# Variants of a minibinder against the UNC-10 C2 domain

The starting design is a 92-residue minibinder that lies across the strands and nearby loops of its target, the C2 domain of Rab-3-interacting molecule unc-10 from Caenorhabditis elegans. Nothing here is measured; all structures and outcomes are predicted.

Target sequence: VLGEIQIALMAGRSGIDVEIIKAKNLVVKPGVKVCPAPYVKVYLMEGKQCIAKAKTNAATKTTSPLFQQHLIFNDSPKKKTLQVTVLGDYGRMERKVFMGISQIRLEDLELGSQPLIGWY

Starting design: ELLYFELERLKFNKNNKKENLKQLEKFFEEAKKELEKVKKERGLSDKEYQDKLFEIHQTVQDAKKKIEYSNGKGLSEDETDDFMIKFFTILQ

Predicted starting complex, target first:
Amino acid sequence: VLGEIQIALMAGRSGIDVEIIKAKNLVVKPGVKVCPAPYVKVYLMEGKQCIAKAKTNAATKTTSPLFQQHLIFNDSPKKKTLQVTVLGDYGRMERKVFMGISQIRLEDLELGSQPLIGWY
Amino acid sequence: ELLYFELERLKFNKNNKKENLKQLEKFFEEAKKELEKVKKERGLSDKEYQDKLFEIHQTVQDAKKKIEYSNGKGLSEDETDDFMIKFFTILQ
């Protein structure tokens, strides 16, 4: 099973609340013995344009990180998509790695004050 | 689904403009090889292949300009993230 990320989504008068909860089974390239520190970058997309972005702090070096971080966008979910990218950081002066990407079409969801929790 | 591509050496924050540009050129060559694999695996038309190659080339050229304007500092962490994300989006 390839990596998955658990996200809670809410929307209301203050905009869109994206809670990045945790990920599991993130993949490290074969032959690499050190797991990078994962972090999540979220683009709020309207069509092809990125209208806002936010990111989590880096988690501990694990393939099953816990984030529990809220990313808030002061925007309506209408006609919006979240592009969720998991990146890994091996530290200063070292490389970054791409660990995964997922997209969530907010327009297809009925978002309100009660969190909609899912794995992506 | 999640795609796994390794973009090693994209931390372009070295104190050496020449080294930062060299790393970016190496990335471009690796990206072309990945696009060739994508073309074969997905059966891209020649037009689709050329469109994606053009996008990759433009993405690399934009990064080169940012490195040049940085007085050799290279790309910031945020700029590196954006560069990586753009590249993987092209290959989706």

The binder's N-terminal loop sets L2 against target G3, G100 and I101, and Y4 against target V27, V28 and K29. On binder helix 3, D78, D81 and D82 pair with target lysines, while M84, I85 and F88 cover strand surface that includes target Y43, L87 and F98.

Each step makes one or two replacements in the template, meaning the best design so far. Only an improvement is carried forward.

## Helix 3 and the N-terminal loop

Step 1. For this binder, F88Y is predicted to be roughly binding-neutral. Either ring rests on target F98, so the added hydroxyl appears to be tolerated without contributing much. The template keeps F88.

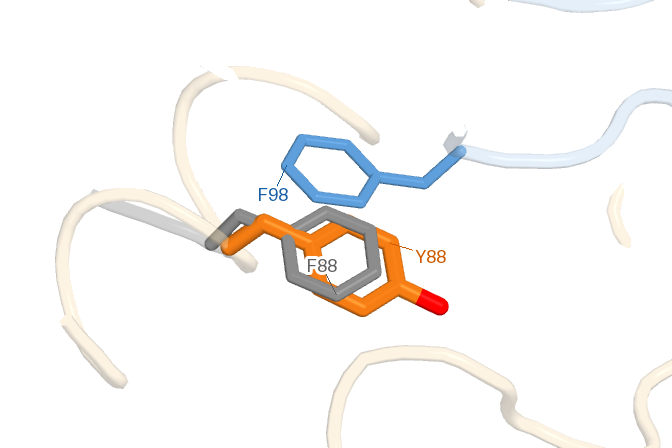
F88Y beside target F98, with the old side chain in gray, the new one in orange and the target in blue. Here and below, any dashes link polar atoms that lie close in one sampled model; the text follows the consensus of the predictions, so the two can differ.

Step 2. The Y4E, I85D variant is predicted to bind far less strongly than the template. In the template, Y4 lies along target V27 to K29, and I85 sits against target K41, Y43 and T85. The variant cannot be placed reliably. Acids probably make poor substitutes at these packing sites, though their effects cannot be separated.

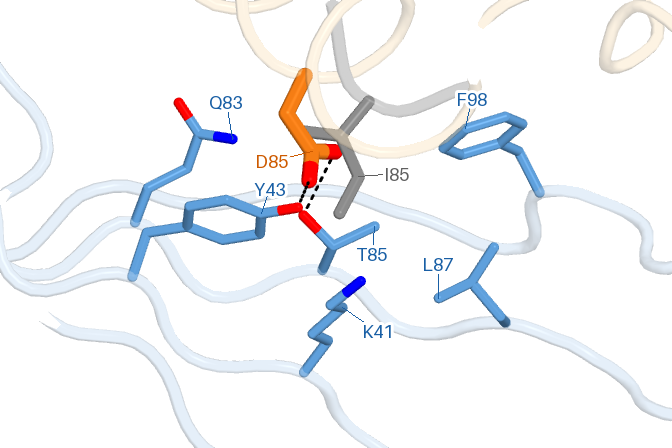
I85D with target K41, Y43, T85 and L87.

Step 3. Predicted engagement of the target wanes with M84K. The methionine nestles among target L87, K96, V97 and F98. The lysine's position is uncertain, but a positive charge would plausibly be unwelcome in this largely nonpolar patch beside target K96.

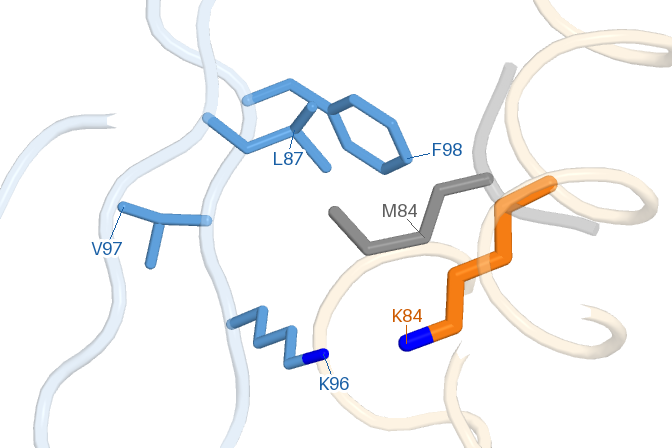
M84K with target L87, K96, V97 and F98.

Step 4. Together, L3K and D81S are predicted to hinder binding. Binder L3 only grazes target F98 and G100, whereas D81 hydrogen-bonds to target Y39 and forms salt bridges with K41 and K96. Losing that network is a likely cost, although the variant has no dependable model and L3K may contribute.

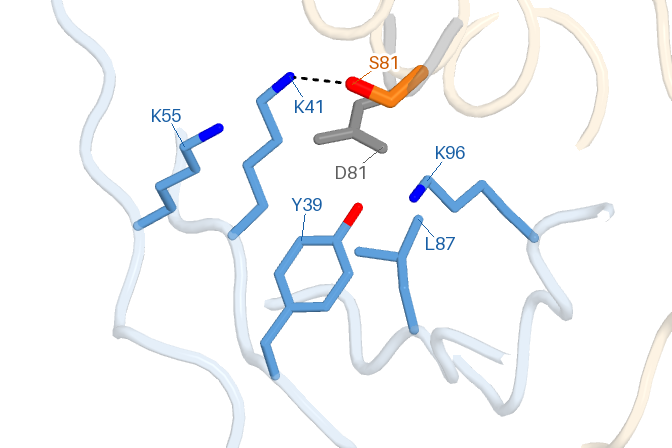
D81S with target Y39, K41, L87 and K96.

Step 5. The F5L, E6Q variant is expected to bind less strongly than the template. In the binder's loop, F5 brushes target F98 and E6 leans on target K29. The pair removes a ring and a negative charge near a lysine. With the variant's placement unresolved, either could matter.

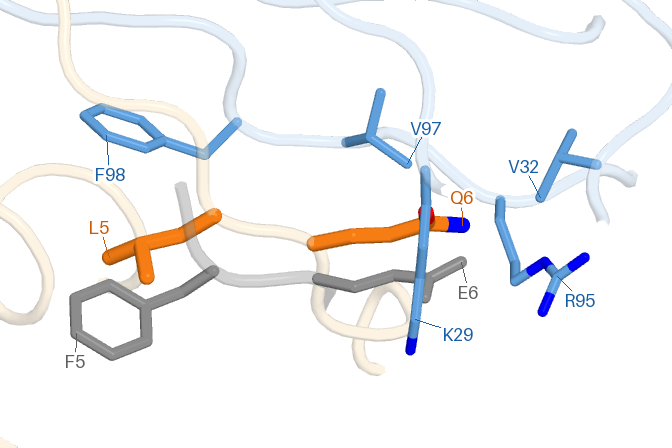
F5L and E6Q with target K29, R95, V97 and F98.

Step 6. Modelled engagement persists almost unchanged with E8S. Serine gives up the glutamate's salt bridge to target R95 and finds no lasting partner, while binder R9 takes over from K11 against R95. That bridge seems dispensable in this arrangement.

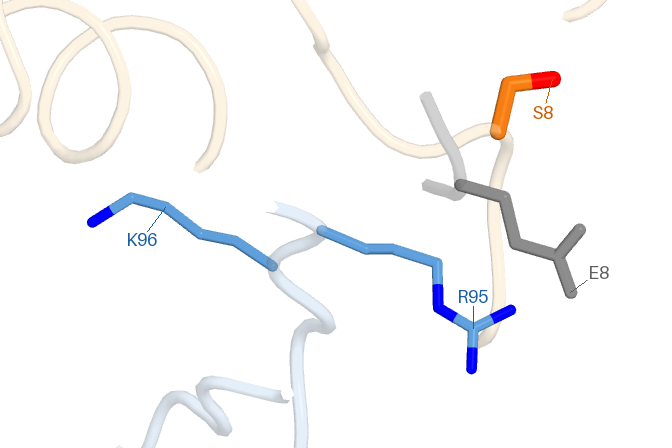
E8S with target R95 and K96.

Step 7. Y4D with D82Y is predicted to hinder binding severely. The template's Y4 provides packing and a hydrogen bond to the backbone of target K29, and its D82 pairs with target K41 and K53 and hydrogen-bonds to Y43. No trustworthy pose emerges. Exchanging ring and acid preserves overall charge, but probably mismatches one or both sites.

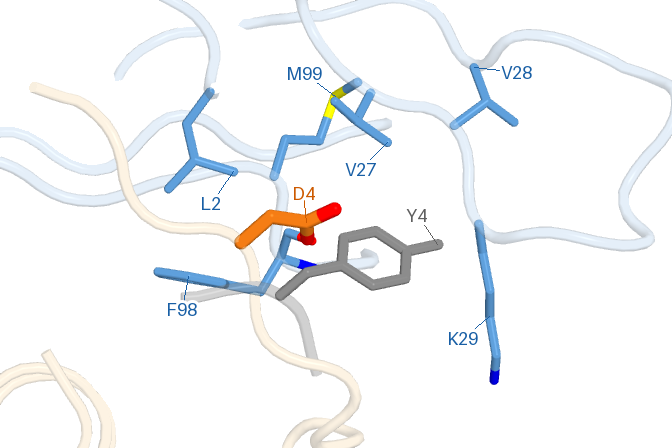
Y4D with target V27, V28, K29, F98 and M99.

## Around target K96 and F98

Step 8. The T80A variant is predicted to bind less strongly than the template. T80, on helix 3, rests against target K96, and alanine offers less surface for that contact. This explanation is tentative, since the variant does not settle into a clear position.

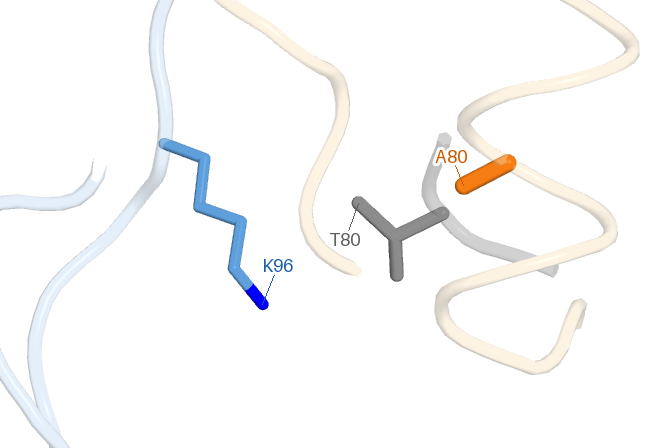
T80A beside target K96.

Step 9. Computed engagement stays about level with M84I. Isoleucine retains target K96 but loses L87, V97 and F98. Meanwhile binder Y4 reaches target M99 and binder R9 reaches target E94, perhaps compensating. Taken with M84K, this suggests that nonpolar character matters more here than exact shape.

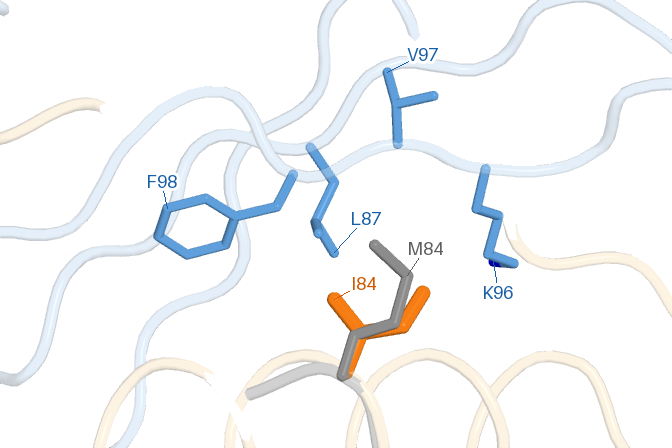
M84I with target L87, K96, V97 and F98.

Step 10. E8W with E77A is predicted to be about binding-neutral. W8 loses the salt bridge to target R95 and makes no stable contact. A77 trades a salt bridge with target K96 for a backbone hydrogen bond and removes a negative charge near target D89, so gains and losses may cancel. The starting design remains the template.

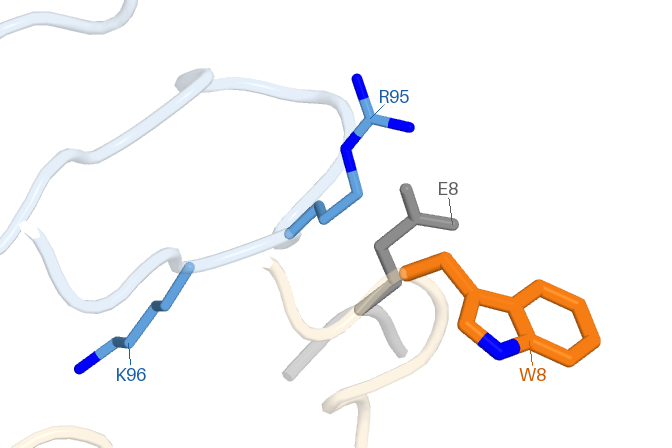
E8W with target R95 and K96.

Step 11. The L3A, F88Y variant is predicted to bind far more strongly than the template, and takes its place. The binder shifts on the target. Where L3 hardly made contact, A3 forms a backbone-to-backbone hydrogen bond with target I101, and binder L2 gains another with target G3. Y88 now touches target I101 as well as F98. Binder Y4 leaves target K29 for F98 and M99, and binder T80 parts from target K96.

Since F88Y alone changes little, the gain needs L3A, either by itself or in concert with the tyrosine. The smaller side chain may help the loop settle against the target strand in this sequence, though the new hydrogen bond uses only backbone atoms.

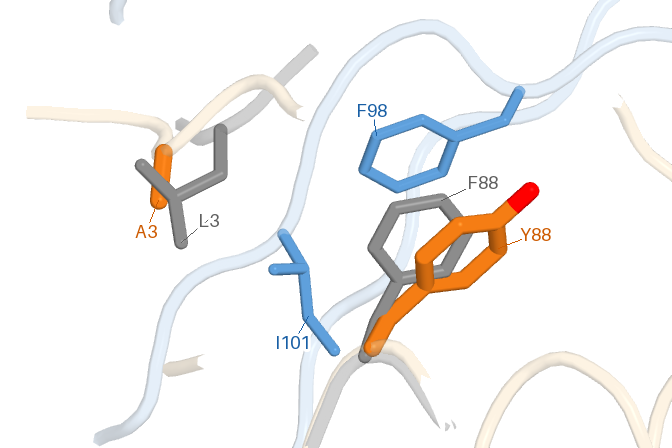
L3A and F88Y with target F98 and I101, the old binder laid onto the new pose.

## Loop side chains and the acidic face of helix 3

Step 12. Predicted engagement wanes sharply with K11H and D82N. H11 keeps the lysine's contact with target R95. N82, however, loses the salt bridge to target K53 and the hydrogen bond to Y43, and only skims target M45, C50 and Q83. The contacts point toward the missing charge, but neither replacement is tested alone.

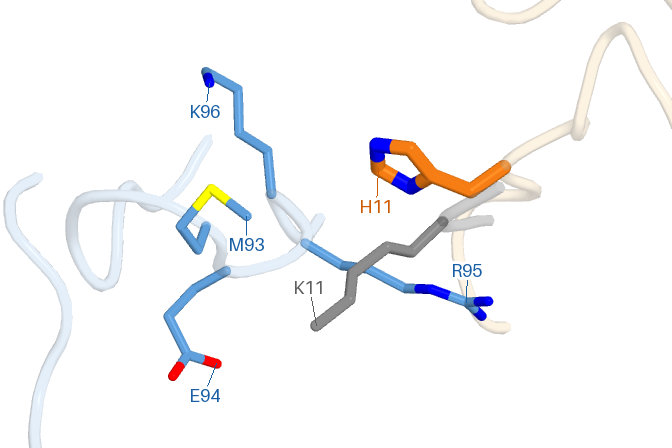
K11H with target M93, E94, R95 and K96.

Step 13. For this binder, Y4K with K73N is predicted to hinder binding greatly. The tyrosine fits against target V27, F98 and M99, where lysine makes only glancing contact, probably a poor match for such a nonpolar surface. Binder position 73 has no persistent target contact before or after.

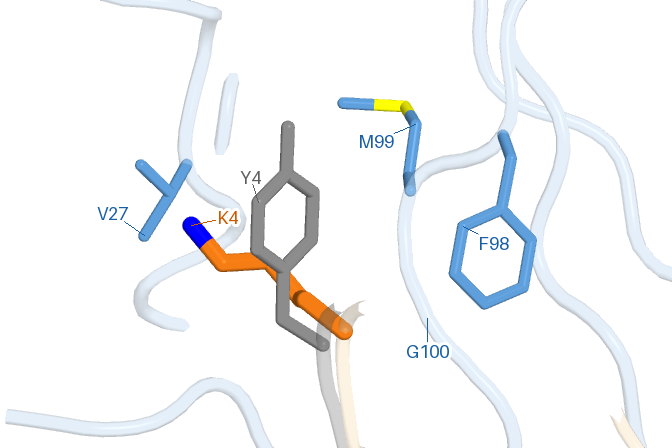
Y4K with target V27, F98, M99 and G100.

Step 14. The R9K, D81L variant is expected to bind much less strongly than the template. K9 hydrogen-bonds to the backbone of target K96, the residue R9 lay against. L81 reaches target L87 but forfeits the salt bridge to K41. Binder D78 also loses its bridges to target K41 and K53, although binder D82 gains one to K41. Disrupted charge pairing may outweigh the new contacts.

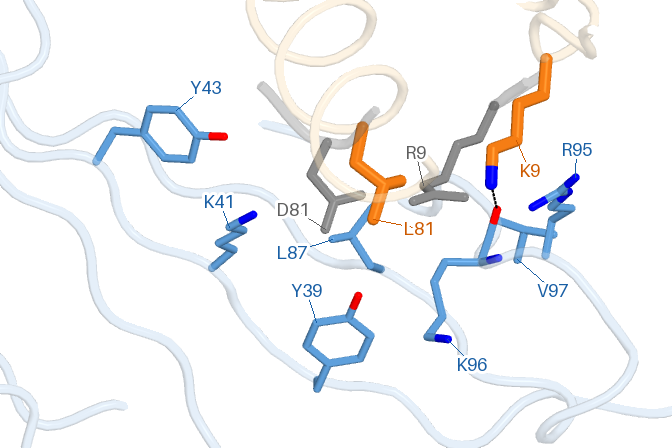
D81L and R9K with target Y39, K41, L87 and K96.

Step 15. Modelled engagement wanes with Y4K alone. Lysine keeps target M99 but loses V27 and F98, supporting a role for the broad aromatic ring. The decline is smaller than in step 13, which suggests that K73N adds a cost there that its contacts do not explain.

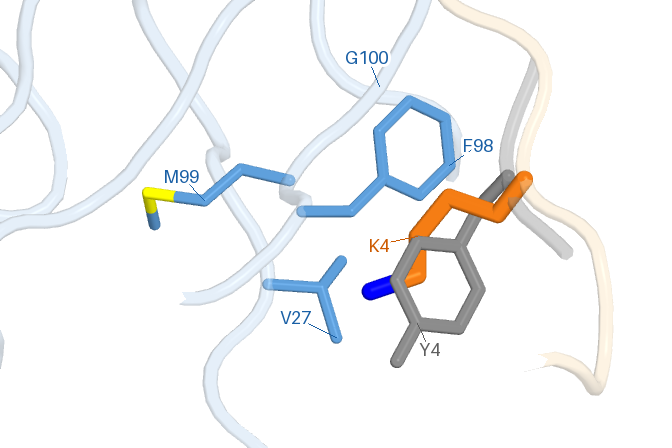
Y4K beside target V27, F98, M99 and G100.

Step 16. E8A is predicted to hinder binding severely. In this template E8 forms a salt bridge with target K29, while alanine has no steady partner. The bridge between binder E55 and target K48 also disappears. Replacements of E8 are tolerated in steps 6 and 10, where its partner is target R95, so its value seems to depend on the pose.

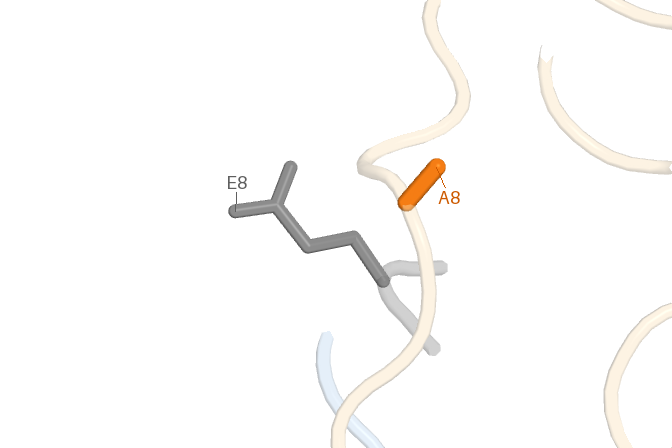
E8A, with the old binder laid onto the new pose and no target residue near enough to draw.

Step 17. The Y4N, K11L variant is predicted to bind far less strongly than the template. N4 lets go of target V27, F98 and M99, and L11 of target R95. Binder L2 also loses its backbone hydrogen bond to target G3 and its packing with I5. The loop appears to loosen, and new polar contacts from helix 3 do not seem to make up for it.

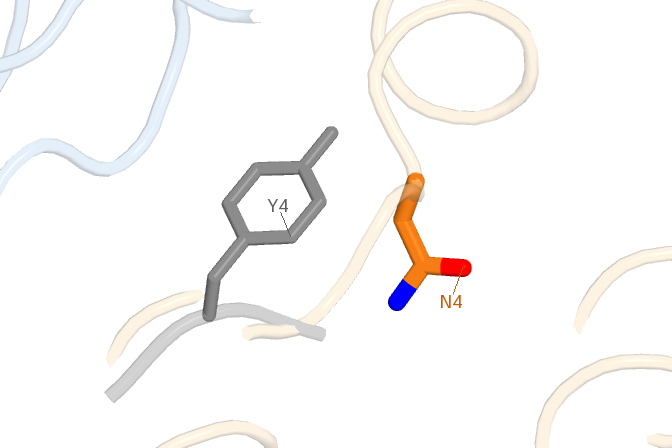
Y4N, with the old binder laid onto the new pose and no target residue within drawing range.

## Along helix 3 and beside target I101

Step 18. Predicted engagement intensifies with F87I, and this variant becomes the template. Neither side chain at this helix 3 position holds a contact with the target, and binder K11 comes away from target R95. The contacts do not explain the gain; altered packing within the binder is one possibility.

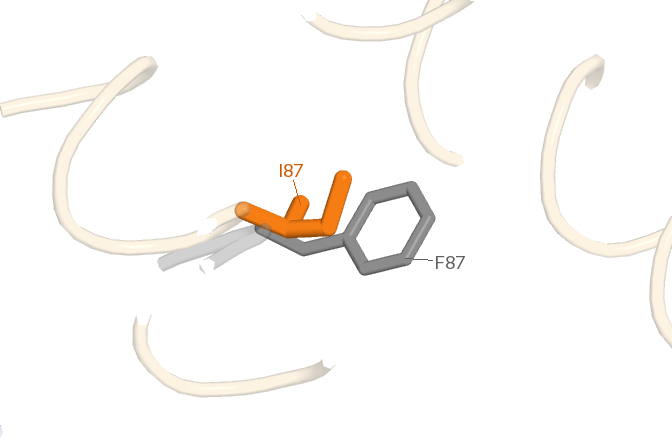
F87I, with no target residue close enough to show.

Step 19. A3L with D78E is predicted to be roughly binding-neutral, and neither is kept. L3 preserves the backbone hydrogen bond to target I101, and E78 preserves the salt bridges to target K41 and K53. With Y88 and I87 present, alanine at position 3 appears not to be essential, and either acid seems to serve at 78, although opposing effects could be masked.

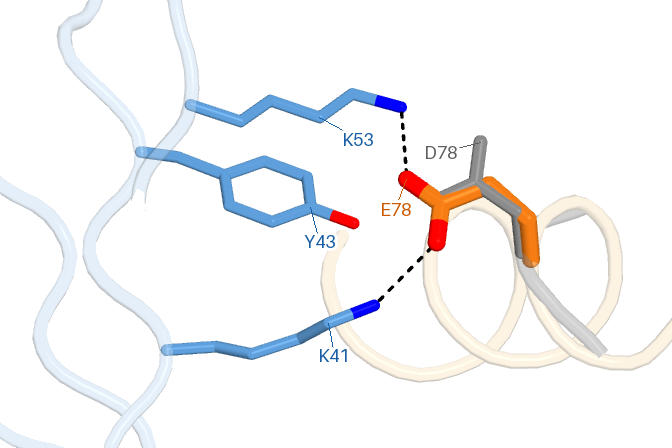
D78E with target K41, Y43 and K53.

## The whole interface

The best design carries L3A, F87I and F88Y. It is predicted to bind far more strongly than the start, and its interface is modelled with confidence.

Final design: ELAYFELERLKFNKNNKKENLKQLEKFFEEAKKELEKVKKERGLSDKEYQDKLFEIHQTVQDAKKKIEYSNGKGLSEDETDDFMIKIYTILQ

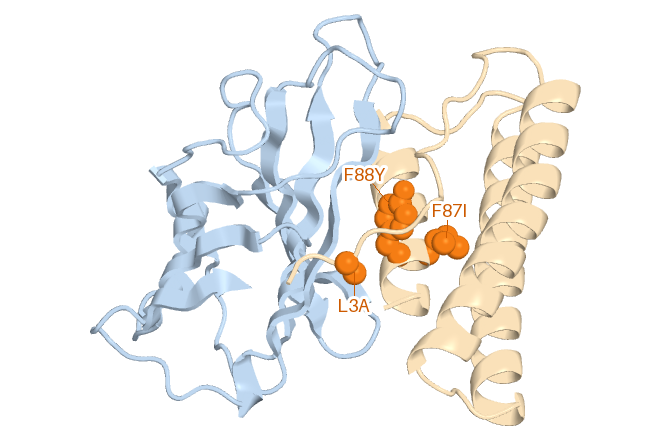
The final complex, with the target in pale blue, the binder in pale orange and side chains that differ from the start as orange spheres.

The predictions favor an N-terminal loop whose backbone at positions 2 and 3 hydrogen-bonds to target G3 and I101, with leucine at 2 packed against the strands. Alanine suits position 3, though leucine can hold the same bond. Position 4 does best with tyrosine over target V27, F98 and M99, and in this pose position 8 needs an acid facing target K29.

On helix 3, they favor acids at 78, 81 and 82 opposite target K41 and K53, a nonpolar side chain at 85 against target Y43 and T85, and tyrosine at 88 across target F98 and I101. Isoleucine is preferred to phenylalanine at 87, without direct target contact.

The replacements to avoid, by these predictions, are charged or small polar residues at 4, alanine at 8 in the final pose, and lysine at 84 or alanine at 80 in the starting pose. An acid at 85 and loss of the acid at 81 or 82 also look unfavorable, though that evidence comes only from paired replacements.